Target, a DUF2218 domain-containing protein from Alphaproteobacteria: MTQTSTGSTATQKASGYLLQLCKHWSHKAEVSFTPEAGDIRFPNGNHLSLTAHSDHLAMRLDVPEDADLAQFQDVVDKHILRFAFREDLEISWAAA

Starting nanobody binder, numbered sequentially along the chain: EVQLVESGGGLVQAGGSLRLSCVASGIDLDLDFMAWYRQPPGNERDWVATIDFDLIDYADSVKGRFTVSRDNAKNTLYLQMNSLEPEDTATYYCWDEINEIWGQGTLVTVSS

The predicted pose of the binder on its target:
């Protein structure tokens, strides 16, 4: 079983952040991406999916049943917020 | 104006060691979001190591031989390279992930 969460943050720069995240983790994880969609699978079983829309970045987290979902959410938050140093982004997470 | 400058490269015999430095002018580096890359002659730029807060990851080819360190007081990123091999010959670059800036590069030549 996996734990799932969906997230969103409003921005006009969604593709830019998607690309930065995918490039950042491309050497640590199995990553495939385009400017519009990204898929990042970590060795510990954590999985981040991204979709860049014109007005927001959509995200989905899947973590193993025994993993800490909130911790993975925090990791993703910290990376997006650091890359987005020119904006004040707010990231909303919900249980799937 | 804004530049990353690597230094410490040179010619070294196989089995030797070098320490590279990366400093910035015009900005302060976020030493939690930096990387080292290298470009062997005639080849594409290869990933060497990434700094992600407390987590530092290395390419398999350099694990156990290369160590990244940081000096926040000097705003300097280091790459300690031990047990160098001829295949480590490359121009080494630091990468600022936040600002998306490459350093100018420093050449490391390892002779057999």
């Amino acid at each position: 079983m996996t734990q799932t969460s969906t997230g969103s943050t409003a921005t006009q720069k969604a593709s830019g952040y998607l690309l930065q995240l995918c490039k950042h983790w491309s050497h640590k994880a199995e990553v495939s991406f385009t400017p519009e969609a990204g898929d990042i699978r970590f060795p510990n079983g954590n999985h981040l999916s991204l979709t860049a829309h014109s007005d927001h970045l959509a995200m989905r987290l899947d973590v193993p049943e025994d993993a800490d979902l909130a911790q993975f959410q925090d990791v993703v938050d910290k990376h997006i917020l650091r890359f987005a140093f020119r904006e004040d982004l707010e990231i909303s997470w919900a249980a799937a | 104006e804004v530049q990353l400058v690597e230094s410490g490269g040179g010619l070294v015999q196989a089995g030797g060691s070098l320490r590279l430095s990366c400093v910035a002018s015009g900005i302060d580096l976020d030493l939690d979001f930096m990387a080292w890359y290298r470009q062997p002659p005639g080849n594409e730029r290869d990933w060497v190591a990434t700094i992600d807060f407390d987590l530092i990851d290395y390419a398999d080819s350099v694990k156990g031989r290369f160590t990244v360190s940081r000096d926040n007081a000097k705003n300097t990123l280091y790459l300690q390279m031990n047990s160098l091999e001829p295949e480590d010959t490359a121009t080494y670059y630091c990468w600022d992930e936040i600002n998306e800036i490459w350093g100018q590069g420093t050449l490391v030549t390892v002779s057999s």

All structures here are computer models, and every effect on binding is predicted from them rather than measured.

## Variant 1

What does E to D at position 100, in the binder's CDR3, do? Computed binding is about unchanged. The shorter acid gives up E100's packing against target Q20, and binder E97 loses its backbone hydrogen bond to Q20, so both contacts seem dispensable. The starting design remains the parent sequence, the best so far and the basis for the next mutation.

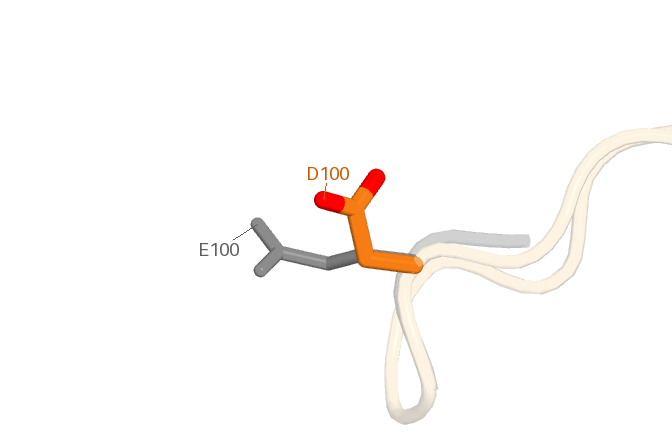
E to D at position 100, with no target residue near enough to draw; close-ups show old side chains in gray, new ones in orange and target residues in blue. Each close-up shows one of several predicted models, with close polar atoms joined by dashes; the description keeps to bonds found in a majority of the models.

## Variant 2

How does E to L at position 97, also in CDR3, fare? It ranks worse and is dropped. E97 hydrogen-bonds to target H24 and packs against H24 and F83. Leucine's side chain cannot hydrogen-bond, a plausible cause, though the variant's placement is too uncertain to confirm it.

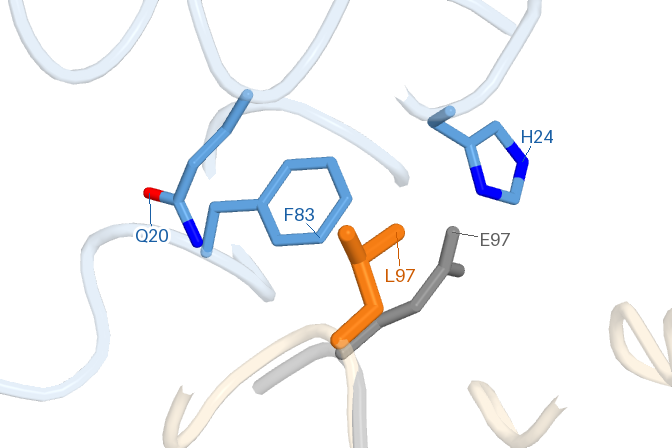
E to L at position 97, with target Q20, H24 and F83.

## Variant 3

What follows from F to V at position 33, in CDR1? The modelled interaction gets weaker, so F33 stays. Its ring lies against target H24, H79, R82 and F83. Valine is probably too small to span them, but the model finds no reliable arrangement for this variant.

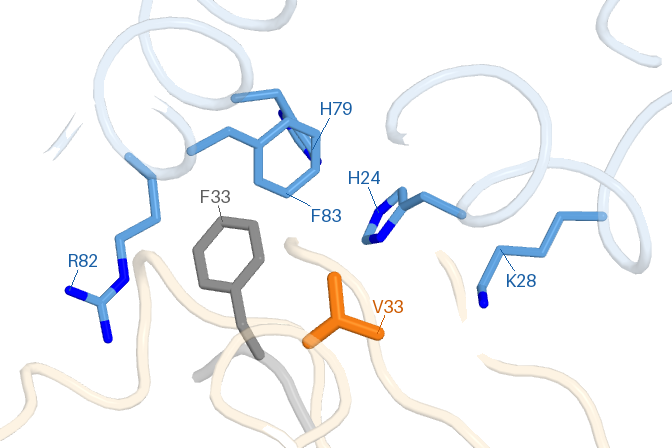
F to V at position 33, with target H24, K28, H79, R82 and F83.

## Variant 4

Does I to Y at position 98, in CDR3, help? No, it comes out behind in the prediction and is discarded. I98 nestles against target R82, F83 and F85. A bulky ring may fit poorly there, although tyrosine's own contacts cannot be modelled with confidence.

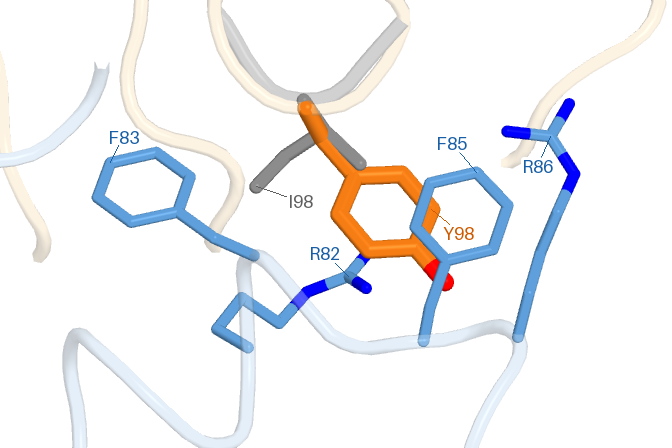
I to Y at position 98, with target R82, F83, F85 and R86.

## Variant 5

What about N to R at position 99, in CDR3? Computed binding goes up sharply, and this becomes the parent sequence. N99 only grazes target F85, whereas R99 sits near target R82, a normally unfavorable pairing of positive charges. Binder D32 takes over the salt bridge to R82 from D30, and E97's backbone bond to target Q20 disappears. These contacts do not readily explain so large a gain.

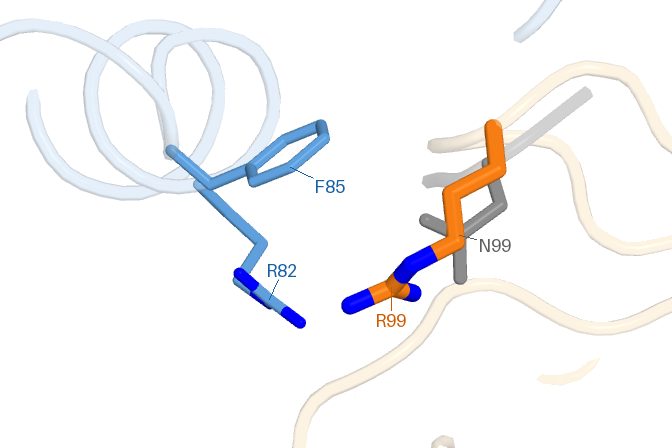
N to R at position 99, with target R82 and F85.

## Variant 6

Where does R to D at position 99 lead? It ranks far worse, so R99 is kept. Aspartate removes the like-charge pairing with target R82 but forms no salt bridge, merely brushing target F85. Since asparagine also trails arginine, length or positive charge may matter here.

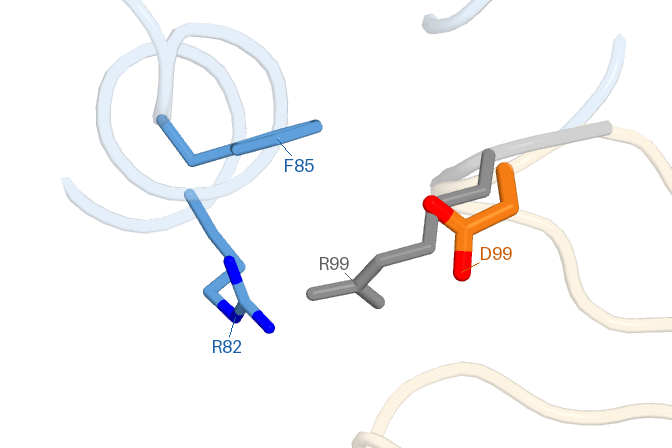
R to D at position 99, with target R82 and F85.

## Variant 7

How does I to F at position 98 compare? The modelled interaction gets much weaker, and I98 stays. No dependable structure emerges to show what replaces its packing on target R82, F83 and F85. With tyrosine also behind, the likely problem is the ring rather than the hydroxyl.

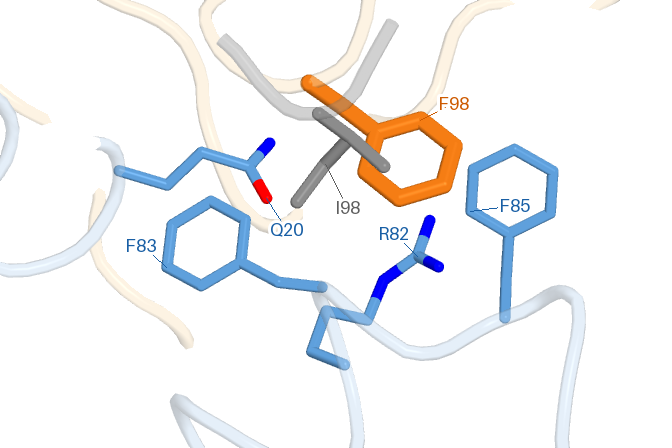
I to F at position 98, with target Q20, R82, F83 and F85.

## Variant 8

What happens with T to V at position 50, in CDR2? Computed binding goes down steeply, and the mutation is dropped. T50 only skims target H24 and H27. Valine packs against H27, but binder framework residue Y37 loses its hydrogen bond to that histidine. Threonine's hydroxyl may suit this polar spot, though contacts gained elsewhere leave the size of the drop unexplained.

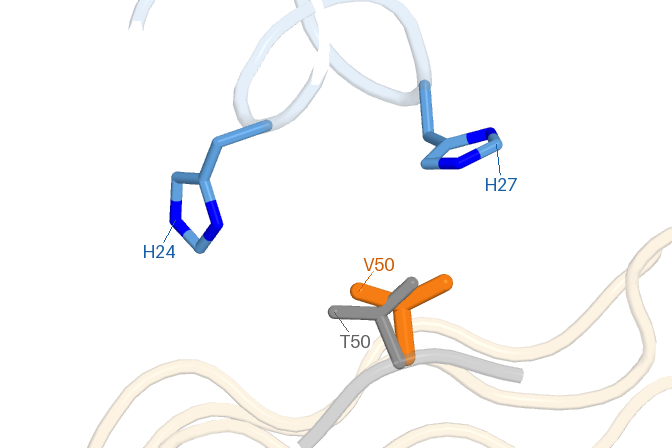
T to V at position 50, with target H24 and H27.

## Variant 9

Is D to S at position 52, in CDR2, an improvement? No, it comes out far behind in the prediction, so D52 stays. Serine preserves the hydrogen bonds to target H24 and H79, but loses the packing against them and the salt bridge to target K28. Binder Y37 also loses its bond to target H27. Hydrogen bonding alone appears insufficient at position 52.

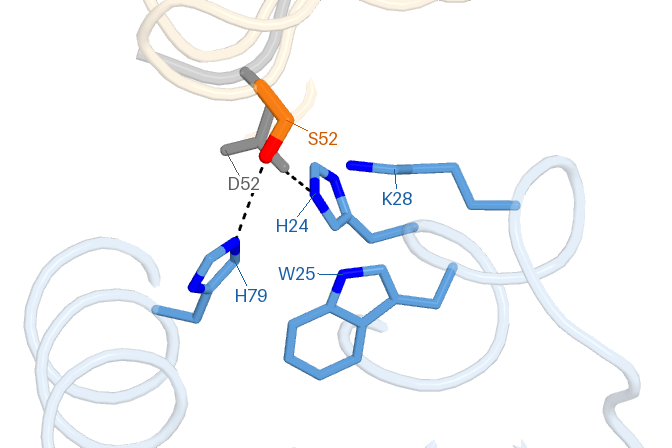
D to S at position 52, with target H24, W25, K28 and H79.

## Variant 10

What does L to G at position 31, in CDR1, bring? It ranks better and is carried forward. L31 packs against target R82 and bonds to it through the backbone. Glycine makes no lasting contact, but binder D30 regains its salt bridge to R82. A more flexible loop may settle more comfortably around that arginine.

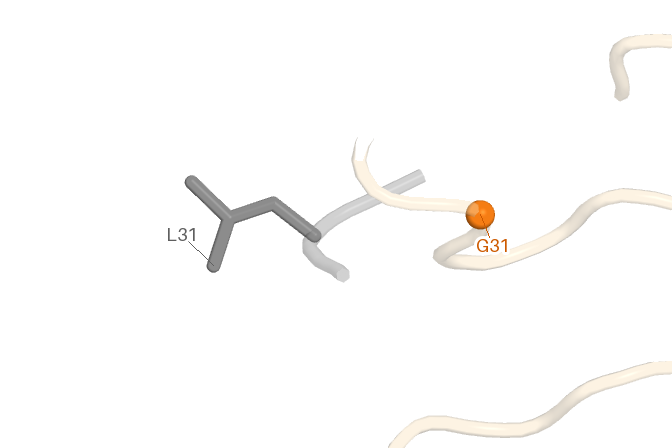
L to G at position 31, with no target residue near enough to draw.

## Variant 11

Does L to I at position 29, in CDR1, matter? Computed binding holds roughly level, and the parent sequence is retained. Neither residue stays in touch with the target. Among other shifts, binder G31 gains a backbone hydrogen bond to target R82 while D30 loses its salt bridge, suggesting that the loop has comparable ways to meet R82.

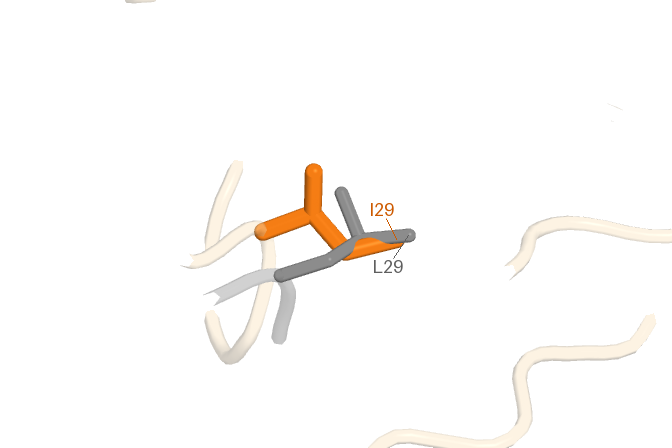
L to I at position 29, with no target residue near enough to draw.

## Variant 12

How does F to T at position 53, in CDR2, turn out? The modelled interaction gets far weaker, so F53 remains. Its ring rests against target K78, H79 and R82, while threonine makes no stable contact. A broad hydrophobic face probably suits the histidine ring and the long carbon stems of lysine and arginine.

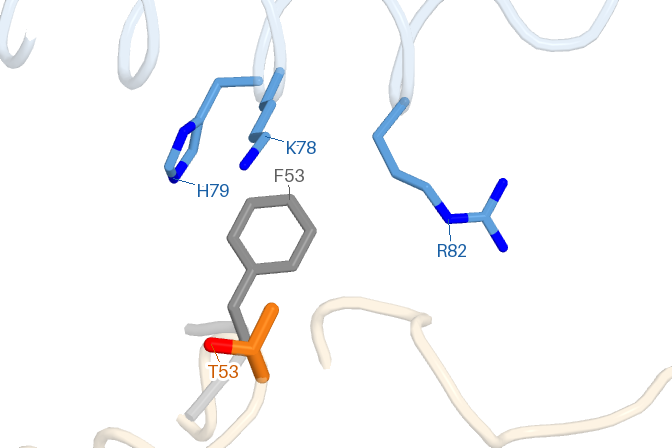
F to T at position 53, with target K78, H79 and R82.

## Variant 13

What comes of D to W at position 57, in CDR2? It comes out ahead in the prediction and joins the parent sequence. D57 packs and forms a salt bridge with target K28, whereas tryptophan spreads across target H24, W25, H27 and K28. That wider packing apparently outweighs losing the salt bridges from binder D57, D52 and D30, along with Y37's hydrogen bond.

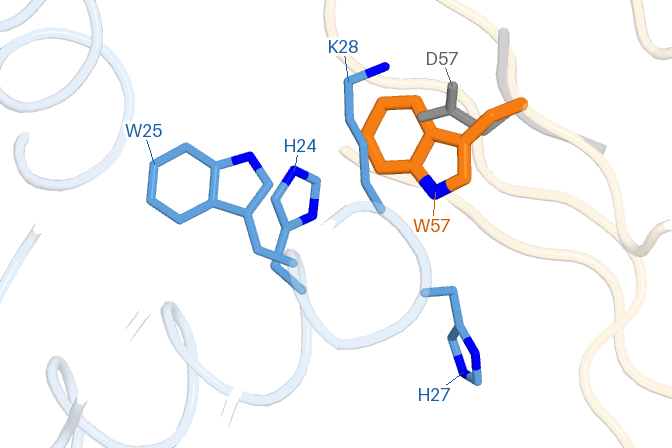
D to W at position 57, with target H24, W25, H27 and K28.

## Variant 14

What is the effect of D to T at position 52? Computed binding goes down a long way, and D52 is kept. Threonine still touches target H24, but loses the packing on target H79 and the hydrogen bonds to both. Together with serine's result, this suggests that the histidines favor aspartate's shape and charge, even without a salt bridge to target K28.

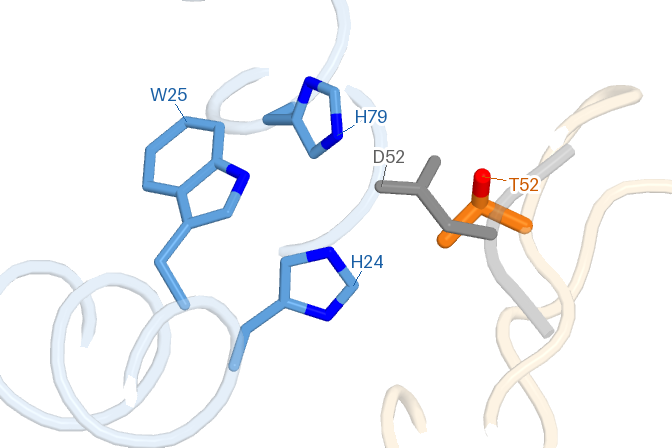
D to T at position 52, with target H24, W25 and H79.

## Variant 15

How does W to F at position 57 do? It ranks worse, leaving W57 in place. Phenylalanine keeps the packing on target K28 but no longer reaches H24, W25 or H27. Tryptophan's larger double ring seems needed to cover this patch.

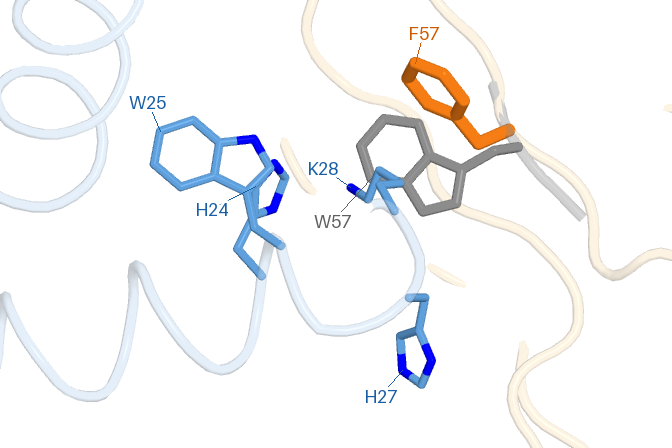
W to F at position 57, with target H24, W25, H27 and K28.

## Variant 16

What results from E to Y at position 97? The modelled interaction gets much weaker, and E97 stays. Tyrosine packs against target H24 without hydrogen-bonding to it, and binder W57 loses contact with H24. A new backbone bond from binder I98 to target Q20 evidently does not compensate. As with leucine, losing the carboxylate is the likely cost.

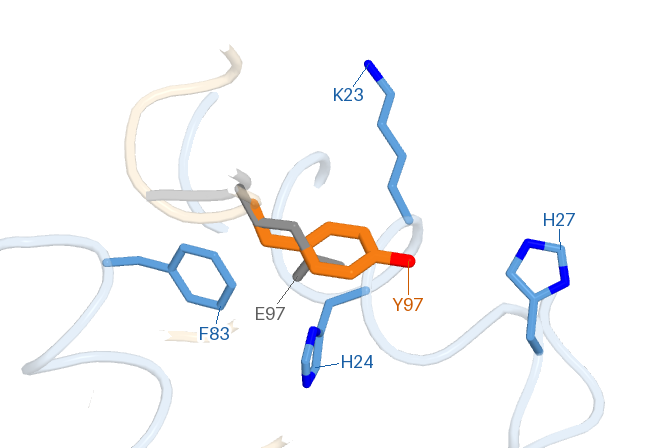
E to Y at position 97, with target K23, H24, H27 and F83.

## What the predictions favor

The best design combines L to G at position 31, D to W at position 57 and N to R at position 99. It ranks far better than the start, and its interface is modelled with confidence.

Final sequence: EVQLVESGGGLVQAGGSLRLSCVASGIDLDGDFMAWYRQPPGNERDWVATIDFDLIWYADSVKGRFTVSRDNAKNTLYLQMNSLEPEDTATYYCWDEIREIWGQGTLVTVSS

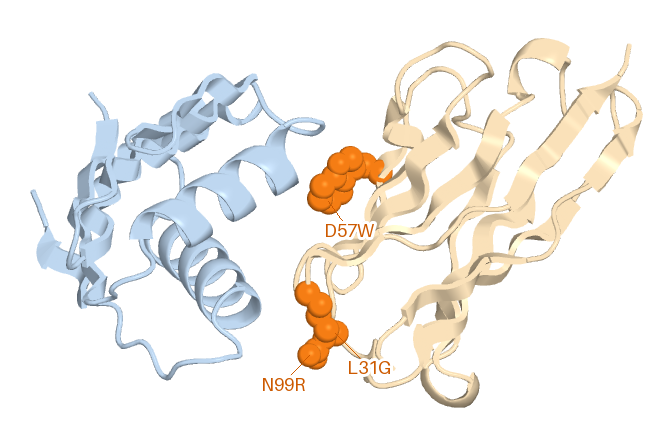
The final complex, with the target in pale blue, the binder in pale orange and the changed side chains as orange spheres.

The predictions favor acids beside the target's histidines: binder D52 hydrogen-bonds to H24 and H79, and binder E97 to H24. Around them, large rings supply the packing. Binder F33 covers target H24, H79, R82 and F83, binder F53 meets target K78 and H79, and binder W57 spans target H24, W25, H27 and K28.

Near target R82, F83 and F85, the models prefer isoleucine at binder position 98 and arginine at 99, which lies against F85 in the final model. Glycine is favored at binder position 31, where its backbone meets target R82 alongside a salt bridge from binder D32.

The predictions argue against smaller side chains at 33, 53 and 57, aromatic rings at 98, aspartate at 99, valine at 50, and neutral replacements for the acids at 52 and 97. Conservative changes at 29 and 100 make little computed difference.